# Design review: an antibody Fv against a Micrococcus luteus sensor histidine kinase

The target is a sensor histidine kinase from Micrococcus luteus, possibly a single domain of it.

Target sequence: MDLPARLDEFEARLHAAGFAVERSLTELEELPRSLELTVLRVVQESVTNILKHAPRRGTVRLTSELEGADRLVLCIASPMDEGEPRRDRVVVAMASGFGLAGMRERVAVFGGTLMAGPLGGCWVVRAELPLR

Starting Fv, numbered sequentially along each chain: VH: QVQLQQSDAELVKPGASVKISCKASGYTFTLFNMHWVKQKPEQGLEWIGYINPYSGNTKYNEKFKGKATLTADKSSSTAYMQLNSLTSEDSAVYFCKMGVSRYWGQGTTLTVSS VL: DIVMTQSQKFMSTSLGNRVSVTCKASQNIRIRVAWFQQKPGQSPKTLIYSASYRHSGVPDRFTGSGSGTDFTLTINNVQSEDLAEYFCQQYYSYPLTFGGGTKLEIK

Here is the predicted structure of the unmutated complex.
């Protein structure tokens, strides 16, 4: 599997939908295959939710980095309109997405954690994955 | 609209330290890395490093390790770069930049002169 | 470190013309390139990211193209306000690195 190419495809889909994309992905080279697939699935489910529910303006942020020597942190932030009457509906829709529970279980298999919720006018998915 | 307001120009003597600030507005400060870039007159641009304002994690260009220290204050939405042990080679314009390819501050001119 | 090379340091053109500024990466960087415009005495302004996507507010006469190692910024219908220096930057891997710049003059 070519993870960089798959991530480029998701970026292109976000651009086609009207989002700008900020991408700063590090420490994804030479991942064990199971972690590589997990990263892909977390990004895939997050992008699917963004395309379904987020306002189609603003910037989607995709980042990854090491925390300490032993955890990969993957973060996906997407816009929510501050002050929009339907902001509560976007938060509820994204929180109730079927894939979120599955993503938590998948991440937990590796001893990791996944948090998702509103932060400063954005919806944020943050996965922490132990390295082997 | 995104704005990055940097502190005023500095004139300092060799051996001193300075701390340049970058105050962010118009976006959620903790969601984007803050990058710092050096530009000497009639020369190219050099990436110094970034800070992740959410976690405090930093990454530095090896050329600037020991020279630059990056910090951020979430409560004031302000990023800082401290430059130590200044020499004439540190005279430059320094920019903060939101993200790898997004918005630039107006620049802070540092002049190191005896 | 990835070296970004802008082989043309100076270019001169006339109003209304098309110009192309080139940038070559020392290795395959896919589409991880941005283009900046810096007018005299000003900070850089982002024009293009991900090789071909215009930043908000950038006129559509600026287009970016390329992938892999060879990248081009094209300015159609050059205007007097396009007098500037143009830089490419890669963000495929750290440290981030910039091209040496191309100064555009308008006759």
């Amino acid at each position: 599997m070519d993870l960089p190419a798959r991530l480029d495809e998701f970026e292109a889909r976000l651009h086609a939908a009207g989002f700008a994309v900020e991408r700063s992905l590090t420490e994804l080279e030479e991942l064990p295959r199971s972690l590589e697939l997990t990263v892909l699935r977390v990004v895939q489910e997050s992008v699917t939710n963004i395309l379904k529910h987020a306002p189609r303006r603003g910037t989607v942020r995709l980042t990854s980095e090491l925390e300490g020597a032993d955890r990969l942190v993957l973060c996906i932030a997407s816009p929510m309109d501050e002050g929009e009457p339907r902001r509560d509906r976007v938060v509820v829709a994204m929180a109730s997405g079927f894939g979120l529970a599955g993503m938590r279980e998948r991440v937990a298999v590796f001893g990791g954690t996944l948090m998702a919720g509103p932060l400063g006018g954005c919806w944020v998915v943050r996965a922490e994955l132990p390295l082997r | 609209q995104v704005q990055l307001q940097q502190s005023d120009a500095e004139l300092v003597k060799p051996g001193a330290s300075v701390k340049i600030s970058c105050k962010a507005s118009g976006y959620t400060f903790t969601l984007f890395n803050m990058h710092w870039v050096k530009q000497k007159p009639e020369q190219g641009l050099e990436w110094i490093g970034y800070i992740n304002p959410y976690s405090g994690n930093t990454k530095y260009n090896e050329k600037f390790k020991g020279k630059a220290t990056l910090t951020a204050d979430k409560s004031s939405s302000t990023a800082y770069m401290q430059l130590n042990s200044l020499t004439s080679e540190d005279s430059a314009v320094y920019f903060c930049k939101m993200g790898v390819s997004r918005y630039w501050g107006q620049g802070t001119t540092l002049t190191v002169s005896s | 470190d990835i070296v970004m090379t802008q082989s043309q340091k100076f270019m001169s053109t006339s109003l209304g013309n098309r110009v192309s500024v080139t940038c070559k990466a020392s290795q395959n960087i896919r589409i991880r390139v941005a283009w900046f415009q810096q007018k005299p005495g000003q900070s850089p302004k982002t024009l293009i990211y991900s090789a071909s996507y215009r930043h908000s507010g950038v006129p559509d006469r600026f287009t970016g193209s390329g992938s892999g190692t060879d990248f081009t910024l094209t300015i159609n219908n050059v205007q007097s306000e396009d007098l500037a220096e143009y830089f490419c930057q890669q963000y495929y891997s750290y440290p981030l690195t910039f091209g040496g710049g191309t100064k555009l003059e308008i006759k």

All structures and outcomes here are computed predictions, not measurements.

## The CDR-H1 loop

Step 1 swaps VH Thr30 to Asn. The starting design cannot be placed reliably on the target, so the threonine has no known partner. The predicted effect on binding is unfavorable. The variant cannot be placed reliably either, which leaves no contacts to explain the decline. The starting design remains the running best.

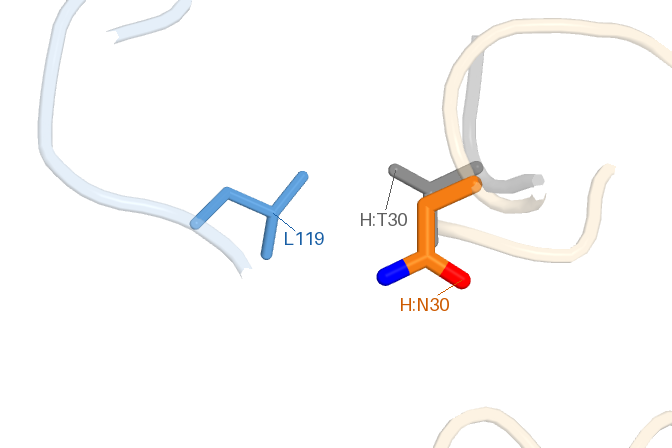
VH Thr30 to Asn near target Leu119, with the old binder laid onto the new pose; in close-ups the old side chain is gray, the new one orange and target residues blue. In every panel, a dashed line is a polar contact in that particular model; the description keeps to bonds found in a majority of the models.

Step 2 swaps VH Asn33 to His, again with no dependable picture of what the old residue touches. When this swap is introduced, the complex is predicted to be much tighter. The Fv now settles into a defined position, with the histidine hydrogen bonding to Glu65 on a strand of the target. Histidine reaches a little farther than asparagine and holds its donor in a rigid ring, which may let it anchor the loop on that carboxylate. VH His33 is carried forward in the new running best.

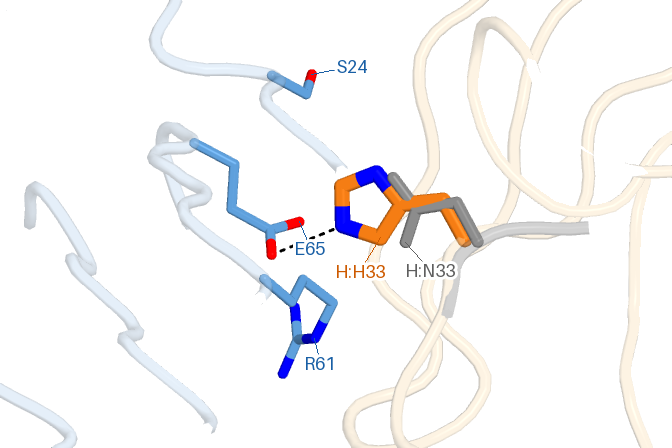
VH Asn33 to His, with target Ser24, Arg61 and Glu65.

## CDR-L1 and CDR-H1, facing the helix and sheet

Step 3 swaps VL Arg30 to Glu in CDR-L1. The arginine forms a salt bridge with target Asp2 and lies against Pro4 and Ala5 at the start of a target helix. Relative to the running best, predicted binding deteriorates sharply. The model loses any dependable placement of the Fv. The likely cause is that a negative charge now faces an acidic patch that the arginine had complemented. The swap is dropped.

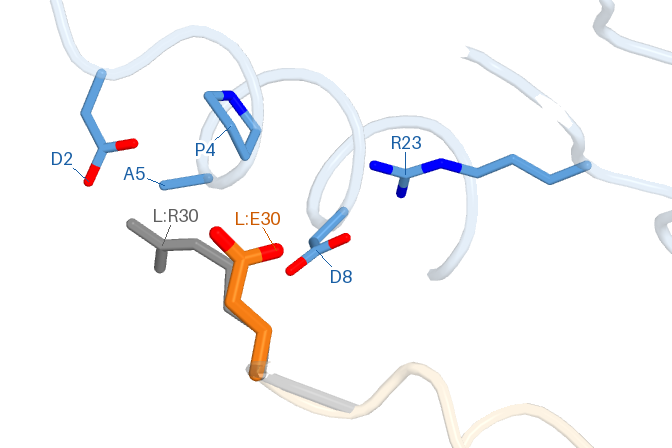
VL Arg30 to Glu, with the variant laid onto the earlier pose, beside target Asp2, Pro4, Ala5, Asp8 and Arg23.

Step 4 swaps VL Arg30 to Leu, replacing the same partner of target Asp2, Pro4 and Ala5. The computed effect on binding is strongly unfavorable, and the docking is again uncertain. Leucine brings no repelling charge, so repulsion alone cannot account for both results. Together they suggest that this position needs the positive charge, and perhaps the reach, of arginine. VL Arg30 stays.

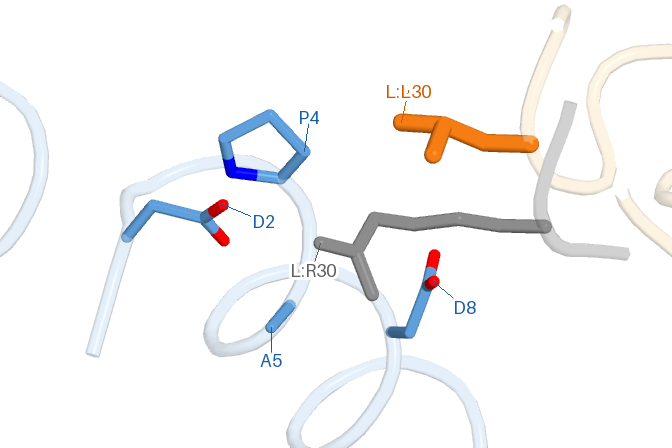
VL Arg30 to Leu, with target Asp2, Pro4, Ala5 and Asp8.

Step 5 swaps VH Phe32 to Gly in CDR-H1, where the ring rests on Glu22 and Arg61 of the target's sheet. With glycine introduced, the modelled complex is far weaker. No reliable binding geometry survives. An aromatic ring can cover the aliphatic stems of long charged side chains, whereas glycine offers no such surface and probably loosens the loop next to VH His33. The phenylalanine is kept.

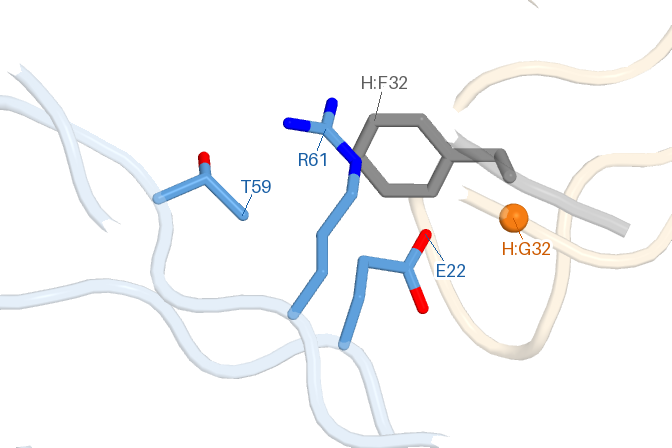
VH Phe32 to Gly, with target Glu22, Thr59 and Arg61.

Step 6 swaps VL Arg32 to Phe in CDR-L1. This arginine has mixed surroundings: it makes salt bridges with Asp8 and Glu11 on the target helix, but also presses against the like-charged target Arg23. Against the running best, binding is predicted to fall steeply. The variant has no trustworthy pose. A bulky nonpolar ring is probably a poor fit among these charged groups, since it would shield them from water without offering a polar partner. The swap is set aside.

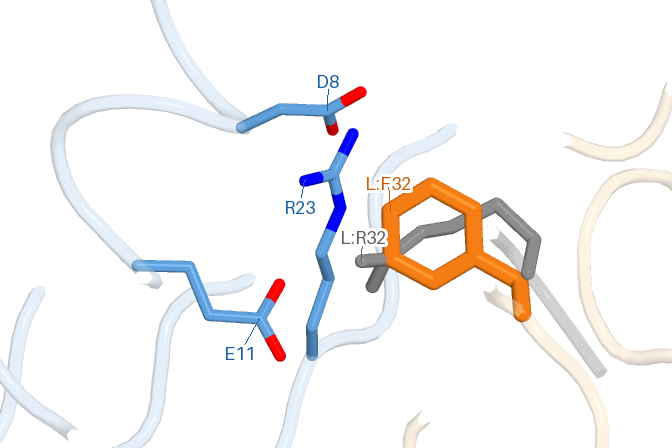
VL Arg32 to Phe, with target Asp8, Glu11 and Arg23.

Step 7 swaps VL Arg32 to Gln, at the same spot among target Asp8, Glu11 and Arg23. The predicted effect on binding is favorable. Glutamine gives up the salt bridges but stays in contact with target Arg23, now without a clash of charges. In this design VL Arg30 pairs with target Asp8 in place of Asp2, so the helix still has a positive partner. Given the phenylalanine result, removing the charge is not enough; the side chain apparently also needs to be polar and flexible. VL Gln32 joins VH His33 in the running best.

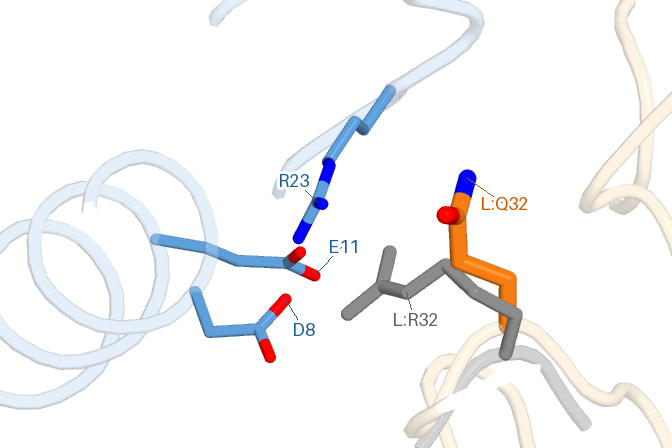
VL Arg32 to Gln, with target Asp8, Glu11 and Arg23.

## The CDR-L2 loop

Step 8 swaps VL Tyr53 to Asn. The tyrosine lies against His15 on the target helix. When asparagine is introduced, the complex is expected to be much weaker. The Fv docks differently, with the asparagine hydrogen bonding to target Ser24. That bond belongs to another arrangement and should not be read as an addition to the existing interface. The small amide probably cannot replace the broad contact between the rings, and the tyrosine is retained.

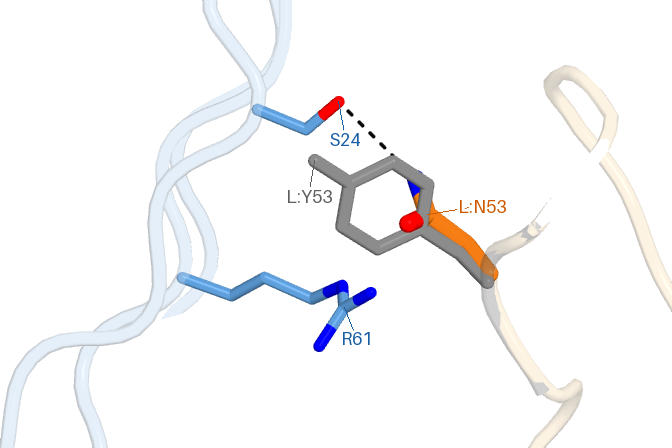
VL Tyr53 to Asn, with the old binder laid onto the new pose, beside target Ser24 and Arg61.

Step 9 swaps VL Ser50 to Ile. The serine donates a hydrogen bond to Glu11 on the same target helix. Compared with the running best, modelled binding worsens greatly. Here too the Fv moves, and the isoleucine ends up against target Thr63 and Glu65. A branched hydrocarbon cannot bond to a carboxylate and may crowd the original site, and either could explain the shift. The serine stays.

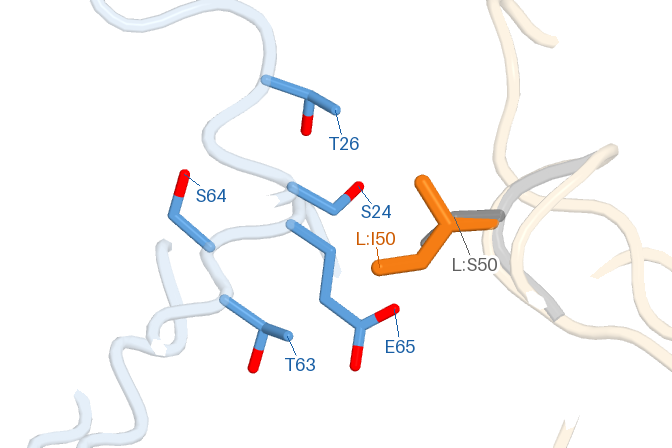
VL Ser50 to Ile, with the old binder laid onto the new pose, beside target Ser24, Thr26, Thr63, Ser64 and Glu65.

## Positions in CDR-L3, CDR-L1 and CDR-H1

Step 10 swaps VL Tyr92 to Gly in CDR-L3, where the tyrosine only grazes Thr26 in a target loop. The computed effect on binding is essentially null. Glycine keeps a similarly faint contact with that threonine, suggesting that the ring contributes little. Unlike VH Phe32 and VL Tyr53, this aromatic residue has almost no target surface to cover. The running best is unchanged.

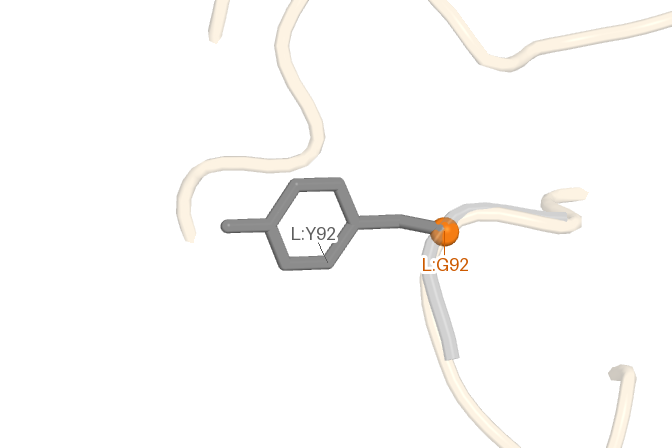
VL Tyr92 to Gly, with no target residue close enough to draw.

Step 11 swaps VL Ile31 to Leu in CDR-L1. The isoleucine sits against target Asp8. With leucine in place, the predicted complex is about as tight as before. The new side chain makes no lasting contact with the target, so the original nonpolar touch on an acidic residue is probably worth little. The swap is not carried forward.

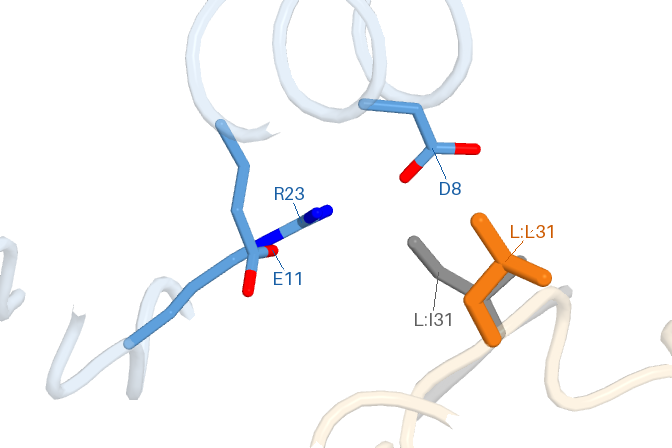
VL Ile31 to Leu, with target Asp8, Glu11 and Arg23.

Step 12 swaps VH Met34 to Ile in CDR-H1. The methionine has no persistent contact with the target. Relative to the running best, predicted binding is nearly unchanged. Isoleucine does not engage the target either. This position usually points into the core of the VH domain, where another hydrophobic residue can plausibly serve as well. The running best keeps methionine.

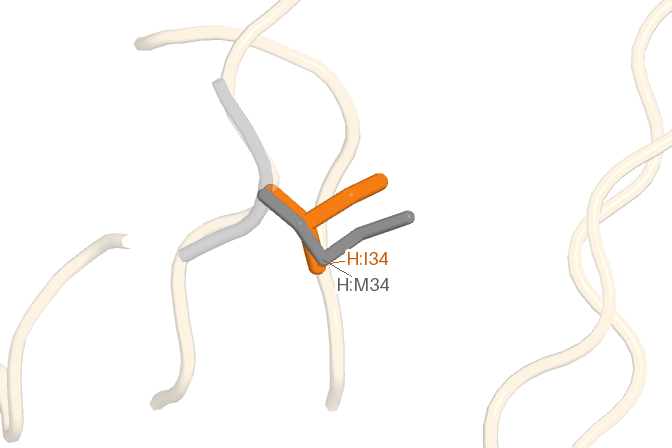
VH Met34 to Ile, with no target residue close enough to draw.

## CDR-H2 and CDR-L3, along the target's strands

Step 13 swaps VH Asn57 to Asp in CDR-H2. The asparagine hydrogen bonds to target Glu65 and to the backbone of Leu66, and leans on Glu67. The predicted effect on binding is severely unfavorable. The Fv takes a different pose, in which the aspartate has no stable partner on the target. Although the shape hardly changes, the swap removes a donor and puts a negative charge beside glutamates, which likely drives the loop away. The asparagine remains.

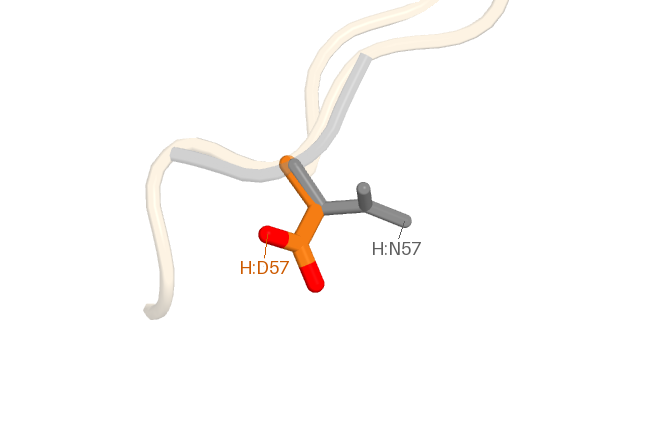
VH Asn57 to Asp, with the old binder laid onto the new pose and no target residue close enough to draw.

Step 14 swaps VL Tyr91 to Trp in CDR-L3. The tyrosine lightly brushes target Arg23 and Thr26. When tryptophan is introduced, the modelled complex is far weaker. The larger ring makes fuller contact with target Arg23 and Ser24, but the interface suffers elsewhere. VH Asn57 loses its hydrogen bond to target Glu65, VL Gln32 leaves target Arg23, and VL Tyr49 loses its hydrogen bond to target His15. The added bulk seems to act as a wedge, disturbing both chains for a small local gain. The swap is dropped.

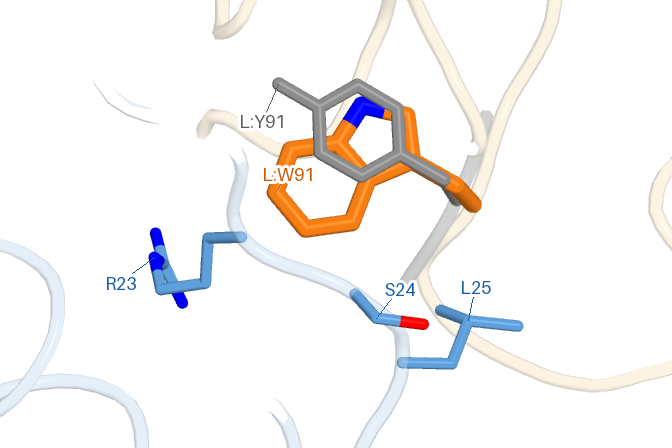
VL Tyr91 to Trp, with target Arg23, Ser24 and Leu25.

Step 15 swaps VH Asn52 to Glu in CDR-H2. The asparagine nestles against target Glu65 and hydrogen bonds to it. Against the running best, computed binding deteriorates greatly. The glutamate forms salt bridges with target Arg61 and Arg126, but also sits close to the like-charged Glu65. Meanwhile VH Asn57 loses its bond to the backbone of target Leu66, and VH Arg102 comes away from target Glu22. The new ion pairs apparently cannot repay the lost donor, the repulsion and the disturbed contacts. The asparagine is kept.

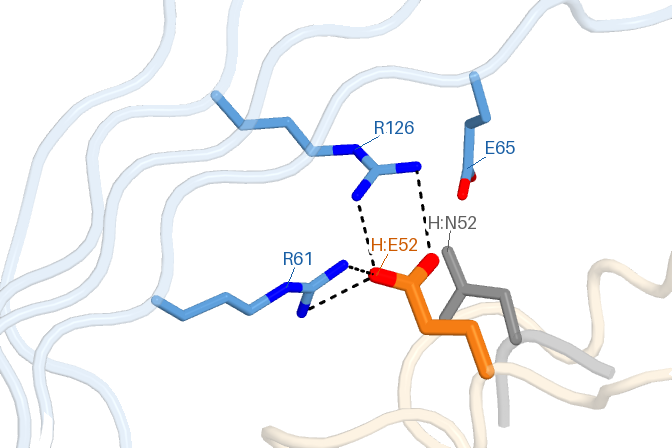
VH Asn52 to Glu, with target Arg61, Glu65 and Arg126.

## The resulting complex

The overall best is the design from step 7, carrying VH Asn33 to His and VL Arg32 to Gln. It is predicted to bind far better than the start, and its interface is modelled with confidence.

Final sequence: VH: QVQLQQSDAELVKPGASVKISCKASGYTFTLFHMHWVKQKPEQGLEWIGYINPYSGNTKYNEKFKGKATLTADKSSSTAYMQLNSLTSEDSAVYFCKMGVSRYWGQGTTLTVSS VL: DIVMTQSQKFMSTSLGNRVSVTCKASQNIRIQVAWFQQKPGQSPKTLIYSASYRHSGVPDRFTGSGSGTDFTLTINNVQSEDLAEYFCQQYYSYPLTFGGGTKLEIK

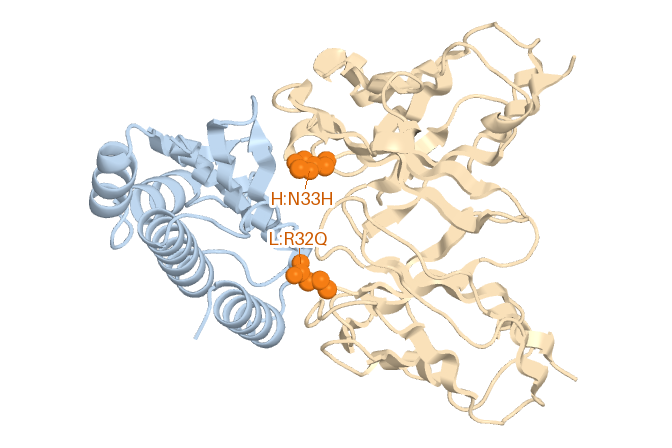
The whole final complex, with the target pale blue, the binder pale orange and the side chains that differ from the start as orange spheres.

## What this target wants from a binder

On the target's sheet, the predictions favor neutral hydrogen bond donors around Glu65, supplied by VH His33, Tyr50, Asn52 and Asn57. They also favor keeping VH Phe32, whose ring finally rests on target Glu22 and Thr59. Other contacts are modelled but untested: VH Leu31 and Tyr54 cover target Leu119, and VH Lys59 pairs with target Glu27.

Along the target's helix, the predictions favor a positive side chain at VL 30 near Asp2 and Asp8, a small donor at VL 50 for Glu11, and an aromatic ring at VL 53 against His15. At VL 32, beside target Arg23, neutral polar glutamine is preferred to arginine, and phenylalanine fares much worse. VL 31, VL 92 and VH 34 tolerate the swaps tried, without gain.

The predictions argue against acidic residues at VH 52, VH 57 or VL 30, against nonpolar replacements at VL 30, 32 or 50, and against extra bulk at VL 91. They favor preserving the contacts of both chains together over gaining a new contact that unsettles the rest.